Q: The target is Thymocyte nuclear protein 1: MEKEQVVEWDGVRNYQAQNYMKIMKVSDLAFFYHTGKEKAILGIVEVFKEYYHVNDPKFGLVNVKFLKPLNNQVTLNNIKQNPLLKNMAILKQPRLSIAPVSEIEWNEIISMSDV

The starting design is an 89-residue minibinder: MKIEDLNPEQRELLIDQMENEIEKIRKYGPEGHPDYLAYRPYRDAEEVNSKEQQQLFNLFNELVSELEEITESAEEFIEEIEEIIEELQ

In silico complex, binder last:
């Protein structure tokens, strides 16, 4: 993700997550969380291509473009320990790969990344 | 909402999501999470799910959450999900 400018965000096989993808519009922003060893939000992406299907009529995808890294990673543990973020879907729903965040949650993650 | 209340279309959706949970557990482990987008809507978030859809998604999330609390291993978790899939069929 960090190296590529545009990436297909595929493999989302949860219908709730699919419904969130269907409303995403070009230029909408998202934090990108990488599960690997970092287990952290690493940067910001923007929607590059809106929801579409390729070969699967049930599950579509979107394209995202990497915009910039965060100054400092915001780890899953950092999120768990912050009471303003306790209701984020990444904490409350099993393995949901896309969900919206509130303005308060967005701004708090930005603030955390500038420490 | 309960499993016995589901129509055939709802049962198929729940089966698909349960099968996907098995795939995720095998790929990331029971405590792992896939790569994730924390999406910020450009405008006010709209309610994207019908009331019926939201009830079904809530049922799914409750079932998985309960299984995660009571199971001690990925294998046990997967076995319980497979039993639910059989019930739905």
């Amino acid at each position: 993700m960090e190296k590529e400018q545009v990436v297909e965000w595929d493999g989302v096989r949860n219908y709730q997550a699919q419904n969130y993808m269907k409303i995403m519009k070009v230029s909408d922003l998202a934090f990108f969380y990488h599960t690997g060893k970092e287990k952290a939000i690493l940067g910001i992406v923007e929607v590059f291509k809106e929801y579409y299907h390729v070969n699967d009529p049930k599950f579509g995808l979107v394209n995202v473009k990497f915009l910039k890294p965060l100054n400092n990673q915001v780890t899953l543990n950092n999120i768990k320990q912050n009471p303003l973020l306790k209701n984020m879907a990444i904490l409350k729903q099993p393995r949901l790969s896309i969900a919206p965040v509130s303005e308060i949650e967005w701004n708090e993650i930005i603030s955390m990344s500038d420490v | 909402m309960k499993i016995e209340d589901l129509n055939p279309e709802q049962r198929e959706l729940l089966i698909d999501q349960m099968e996907n949970e098995i795939e995720k557990i095998r790929k990331y482990g029971p405590e792992g999470h896939p790569d994730y987008l924390a999406y910020r809507p450009y405008r006010d978030a709209e309610e994207v799910n019908s009331k019926e859809q939201q009830q079904l998604f809530n049922l799914f999330n409750e079932l998985v959450s309960e299984l995660e609390e009571i199971t001690e291993s990925a294998e046990e978790f997967i076995e319980e999900i497979e039993e639910i899939i059989e019930e739905l069929q």

How does it sit on the target?

A: Binder residues Y36 to Y39 form a strand that pairs with the target's backbone at F31 and Y33 on one side and S97 to V101 on the other. The binder's first helix runs past target R13, Y15 and R95. All structures and outcomes here are computed predictions, with nothing measured in a lab.

Q: Call the best design so far the parent sequence. Is the binder change N20→H predicted to strengthen or weaken binding?

A: It is predicted to weaken it, so N20 stays. In the first helix, histidine rests against target R13 as asparagine does. Some hydrogen bonds shift elsewhere, but the contacts offer no clear explanation.

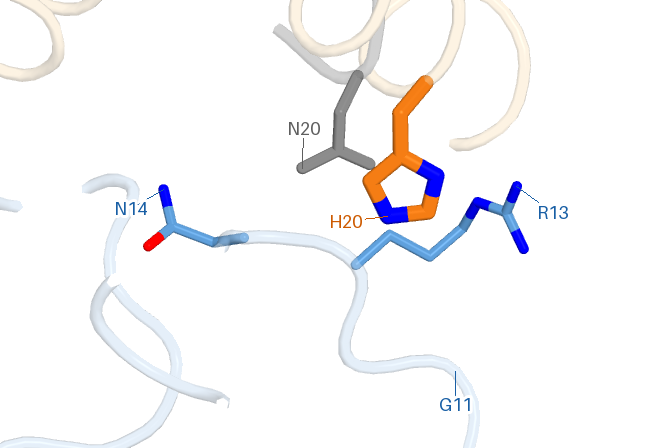
N20→H near target G11, R13 and N14, with the old side chain gray, the new one orange and target residues blue. Only one of the repeated predictions is pictured each time, with dashes for its possible hydrogen bonds; the text counts only contacts that most of the models share.

Q: True or false: P30→A with H33→I would outperform the parent sequence.

A: True, it is predicted to, and both loop changes carry forward. Position 30 loses a backbone hydrogen bond to target R95. Isoleucine keeps histidine's contacts with target T35 and I90 and adds Y33, L76 and P94. Covering that hydrophobic patch plausibly helps, though neither change is tested alone.

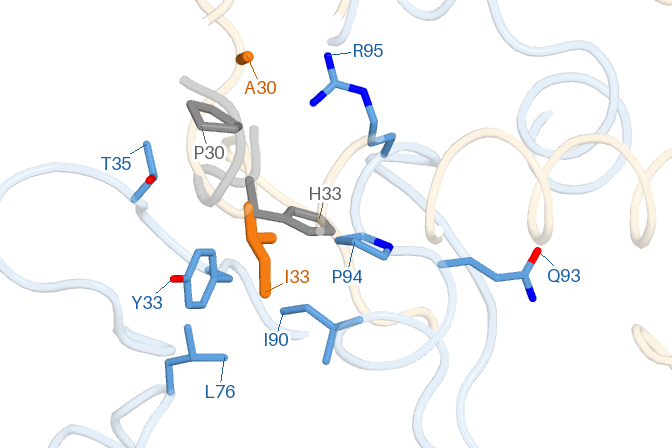
H33→I and P30→A with target Y33, L76, I90, P94 and R95.

Q: Is the R43→A variant a better binder than this new parent sequence?

A: No, it is predicted to be poorer. In the parent sequence, this loop arginine forms a salt bridge with target D28, lies against K25 and hydrogen-bonds to the backbone of I23. Alanine keeps none of these, which probably explains the loss.

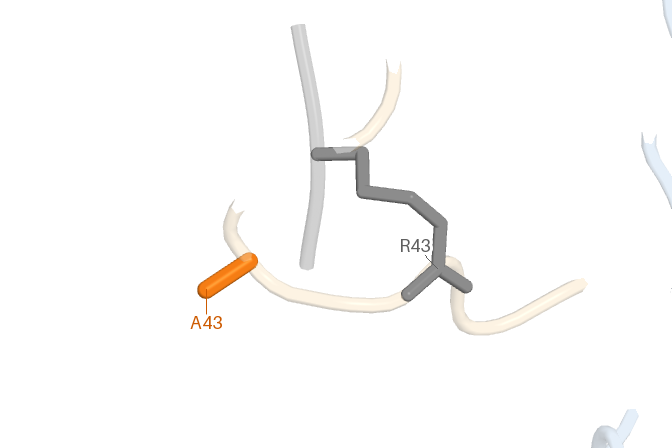
R43→A, with the old binder laid onto the new pose and no target residue close enough to draw.

Q: Would D35→N with Y36→S bind any differently?

A: No, essentially no differently in the prediction, so neither is kept. Asparagine retains the hydrogen bond to target H34 but loses the one to T35. Serine preserves the strand's pairing with target Y33 while giving up most of tyrosine's packing. The contacts don't explain why that costs so little.

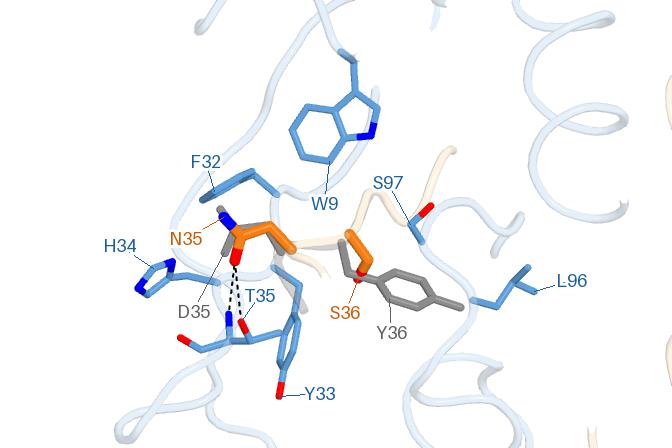
Y36→S and D35→N among target W9, F32, Y33, H34 and S97.

Q: Should D16→A with Y42→F strengthen or weaken binding?

A: The pair is predicted to weaken it. Alanine removes the first helix's salt bridge to target K58 and a hydrogen bond to Y15, while phenylalanine in the loop loses tyrosine's contact with target D28. Either loss could be responsible.

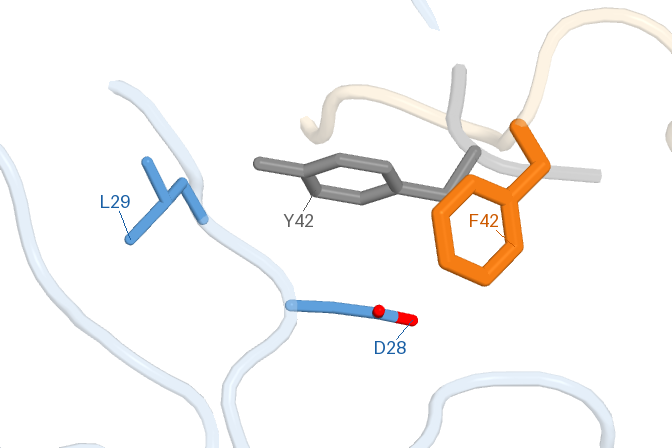
Y42→F beside target D28 and L29.

Q: True or false: D16→S with F57→K would beat the parent sequence.

A: False, it is expected to underperform. Serine also gives up the links to target Y15 and K58. In the second helix, lysine still meets target Q16 but lacks phenylalanine's contact with Y15. Leaving that ring less covered may hurt, though the two effects can't be separated.

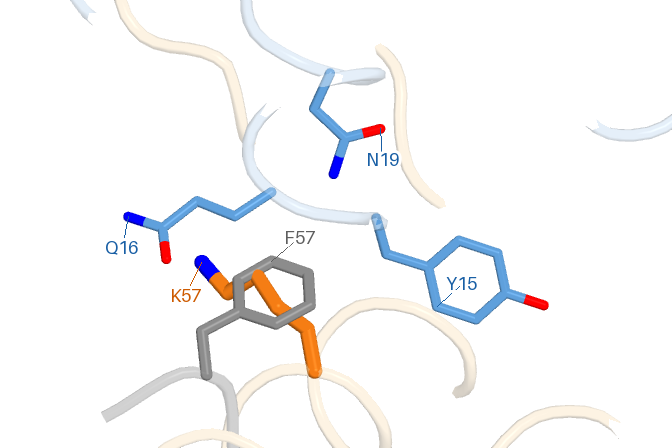
F57→K near target Y15, Q16 and N19.

Q: Does E21→Q with Y36→I make a better binder?

A: No, it is predicted to be far poorer, and it cannot be placed reliably on the target. In the parent sequence, E21 forms a salt bridge with target R95, and Y36 nestles among target I90, P94 and L96. Losing the charge, reshaping the strand's side chain, or both could be the cause.

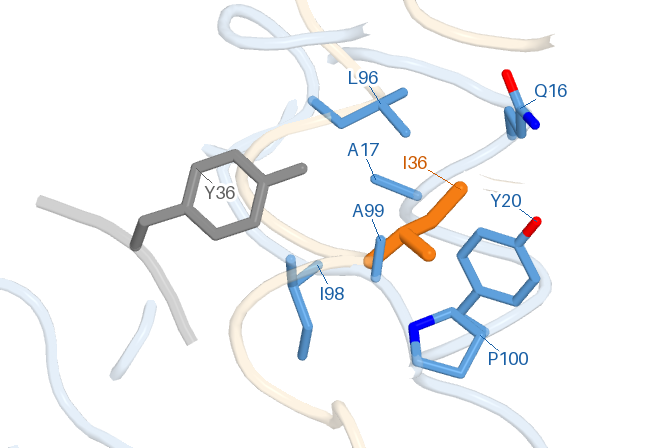
Y36→I laid onto the earlier design's pose, with target Y20, L96, I98 and A99.

Q: Would N20→I with V64→E alter binding?

A: Yes, predicted binding is much weaker, with no dependable arrangement of the complex. Isoleucine's side chain cannot make the hydrogen bonds that N20 now offers target R13. V64, in the second helix, only grazes target R95, and a charge there might disturb the binder itself. Neither explanation is isolated.

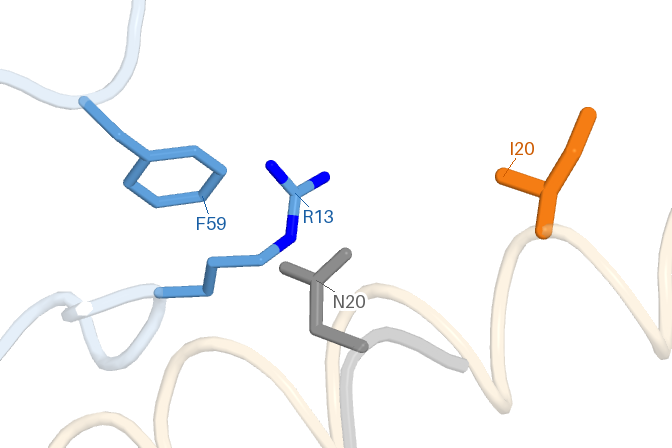
N20→I laid onto the earlier design's pose, beside target R13 and F59.

Q: Is N49→W with N61→H predicted to strengthen or weaken binding?

A: Neither; predicted binding stays about the same, and the parent sequence stands. The loop tryptophan trades a hydrogen bond to target N19 for packing against Q16, N19 and Y20. Histidine in the second helix stays against target Q93 but drops a hydrogen bond to Q16. Gains and losses may cancel.

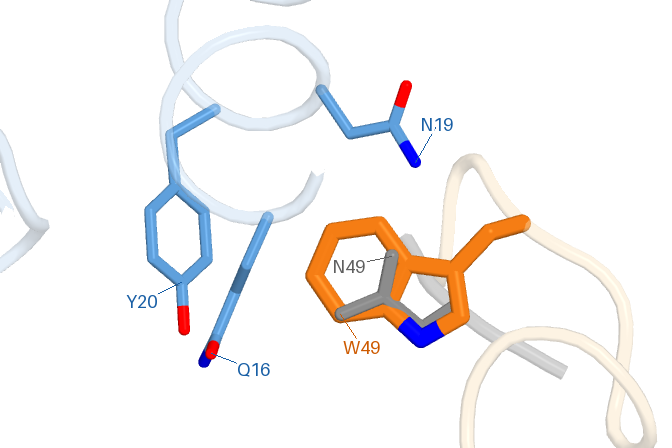
N49→W with target Q16, N19 and Y20.

Q: True or false: P41→R would outperform the parent sequence.

A: False, the two are predicted to tie, so P41 remains. This loop proline leans on target V101. Arginine, which has the backbone NH that proline lacks, pairs with the backbone of target V101 and touches P100. Binder Y36 loses some contacts meanwhile, perhaps offsetting that.

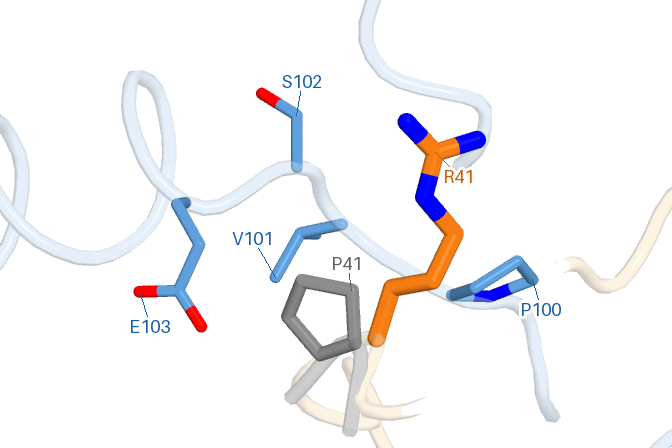
P41→R alongside target P100, V101, S102 and E103.

Q: Is the G29→W variant the better binder?

A: No, it is predicted to be much poorer, and its position on the target is uncertain. This loop glycine hardly meets target R95, so lost contacts explain little. The loop may need glycine's backbone freedom or lack room for tryptophan.

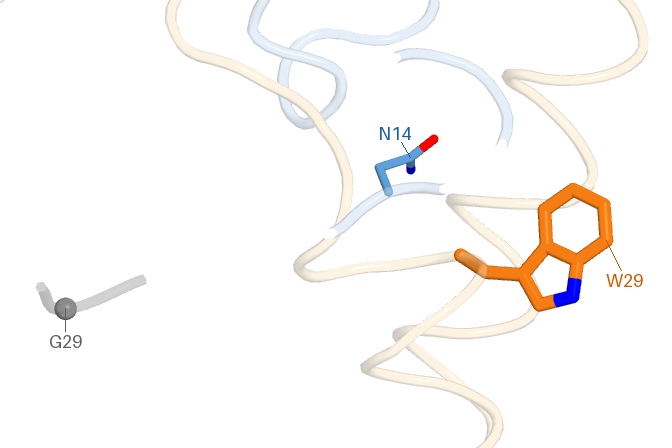
G29→W laid onto the earlier design's pose, near target N14.

Q: Would D35→G bind any differently?

A: Yes, more weakly in the prediction. Just before the strand, aspartate sits against target W9 and F32 and hydrogen-bonds to H34 and T35, whereas glycine only brushes that surface. Since the variant carrying asparagine ties, a polar side chain of this size may matter more than its charge.

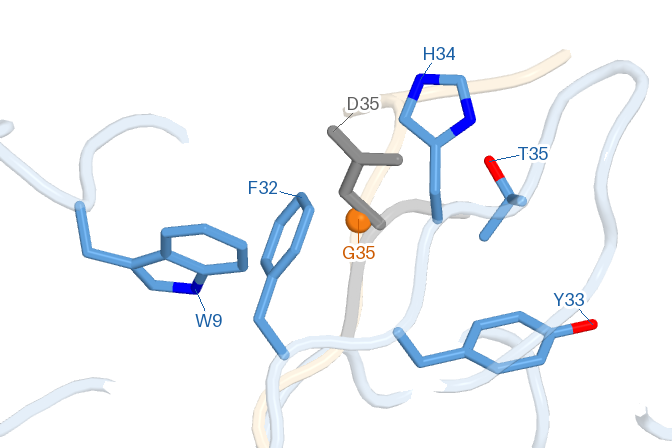
D35→G among target W9, F32, H34 and T35.

Q: Does Y36→L strengthen or weaken predicted binding?

A: It weakens predicted binding greatly, leaving no trustworthy pose. Leucine lacks the ring that spreads across target I90, P94 and L96, and the hydroxyl that reaches the backbone of A89 and Q93. Yet the serine variant lacks both and ties, so a poor fit of branched side chains is the likelier inference, consistent with the isoleucine variant.

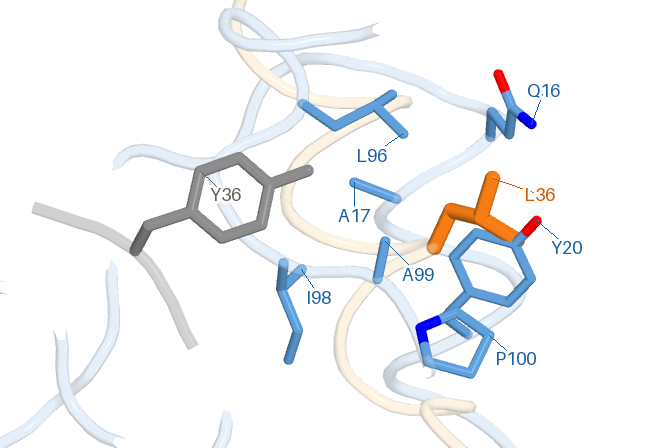
Y36→L laid onto the earlier design's pose, with target Y20, L96, I98 and A99.

Q: True or false: E21→D with F60→T would bind better than the parent sequence.

A: False, it is predicted to fall far short, with no reliable placement. The shorter aspartate may not reach target R95 as glutamate does. F60, in the second helix, scarcely contacts target N14 but could support the binder's fold. Either change might be to blame.

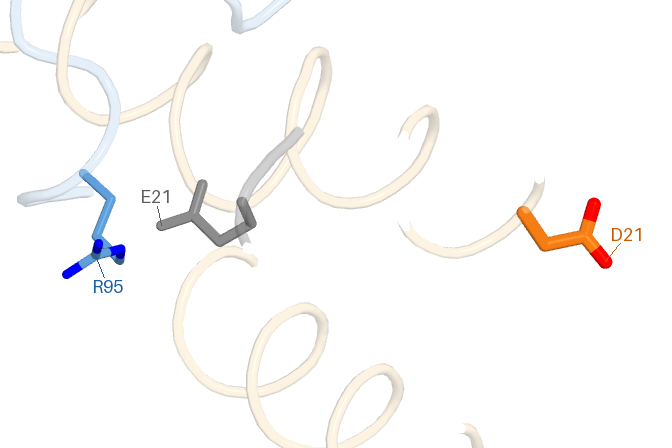
E21→D laid onto the earlier design's pose, near target R95.

Q: Does Q17→N with R40→E give a better binder?

A: No, a poorer one by prediction. In the first helix, asparagine keeps the hydrogen bond to target Y15 but loses packing against N14. In the loop, glutamate retains arginine's contacts with target L29 and W106, though its charge may be unwelcome near target E103. The cause remains unresolved.

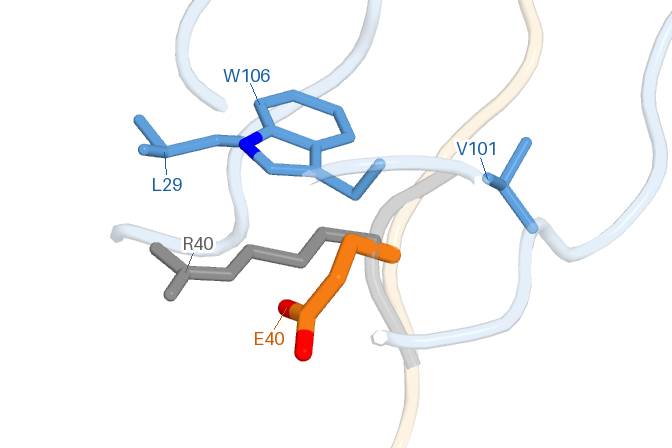
R40→E with target L29, V101 and W106.

Q: Would L37→I make any difference to binding?

A: Essentially none is predicted, and L37 stays. Isoleucine preserves the strand's backbone bonds to target S97 and A99 and still touches W9, but loses A30, F32 and I98. Backbone pairing may count for more here than the exact hydrophobic shape.

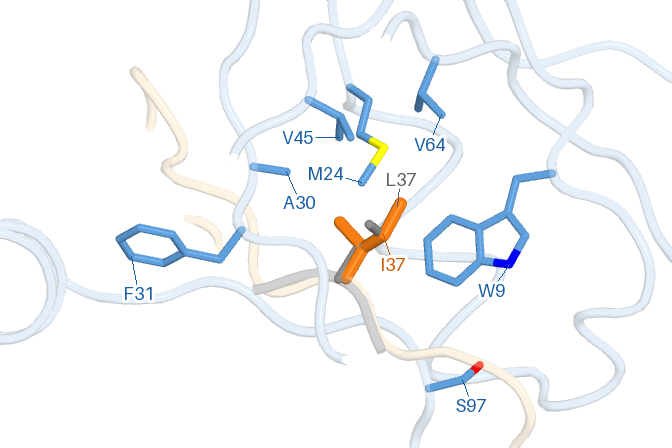
L37→I among target W9, A30, F31 and S97.

Q: Is R43→N expected to strengthen or weaken binding?

A: It is expected to weaken it sharply. Like alanine, asparagine loses the hold on target I23, K25 and D28, suggesting that arginine's reach and charge matter. The binder's first helix also sheds contacts, but why this drop is so large is unclear.

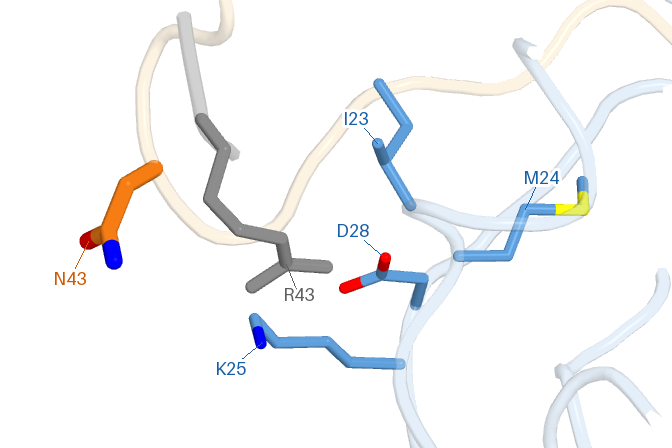
R43→N near target I23, M24, K25 and D28.

Q: True or false: A38→L would outperform the parent sequence.

A: True, according to the prediction, and L38 carries forward. Alanine in the strand contacts only target F31. Leucine keeps that packing and backbone pairing while reaching target I41, M88, I90 and V101, apparently filling a hydrophobic pocket that alanine leaves open.

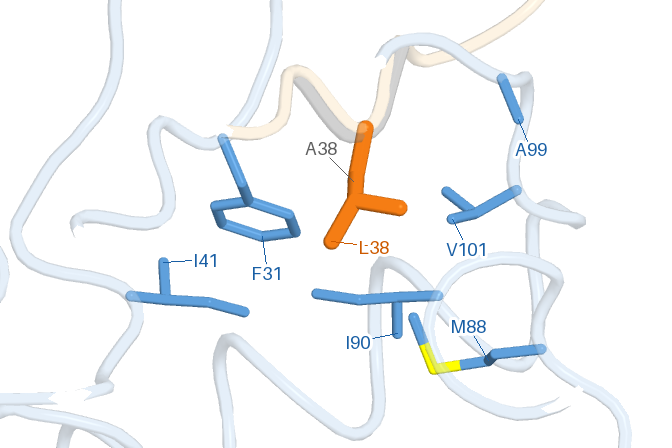
A38→L with target F31, I41, M88, I90 and V101.

Q: Is A30→K with N61→D a better binder than the parent sequence carrying L38?

A: Yes, it is predicted to be better, and both changes are kept. Lysine in the loop, like alanine, only skims target R95. Aspartate in the second helix loses a hydrogen bond to target Q93 and lies at the edge of contact with K92. Attraction to that lysine is possible, but the contacts don't explain the gain or single out either change.

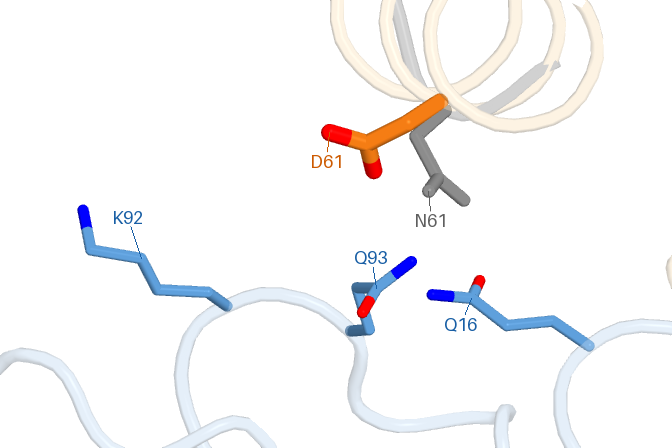
N61→D near target Q16, K92 and Q93.

Q: Which design comes out best overall?

A: The one carrying P30→K, H33→I, A38→L and N61→D, which is predicted to bind far better than the start and has a confidently modelled interface. Its sequence is: MKIEDLNPEQRELLIDQMENEIEKIRKYGKEGIPDYLLYRPYRDAEEVNSKEQQQLFNLFDELVSELEEITESAEEFIEEIEEIIEELQ

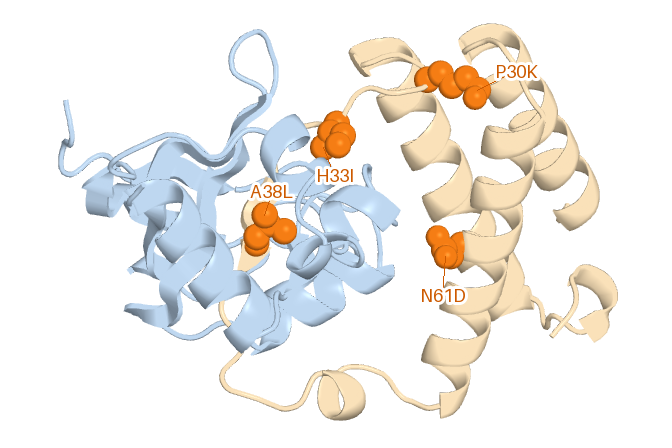
The final complex, with the target pale blue, the binder pale orange and side chains that differ from the start as orange spheres.

Q: What does this target want from a binder?

A: The predictions favor a strand at binder positions 36 to 39, paired with the target's backbone and supported by hydrophobic packing. The clearest case is leucine at 38, reaching toward target I41, M88 and V101. Isoleucine at 33 also appears to suit target L76 and I90, though its evidence comes from a paired change.

Around that core, they favor binder R43 facing target D28, N20 beside target R13, and an aspartate-sized polar residue at 35 near target H34. Paired changes suggest, less firmly, keeping binder D16 and E21 opposite target K58 and R95, and binder F57 against target Y15. Binder positions 37, 41 and 49 tolerate the alternatives tried. The predictions argue against leucine and probably isoleucine at 36, tryptophan at 29, glycine at 35, and short neutral side chains at 43.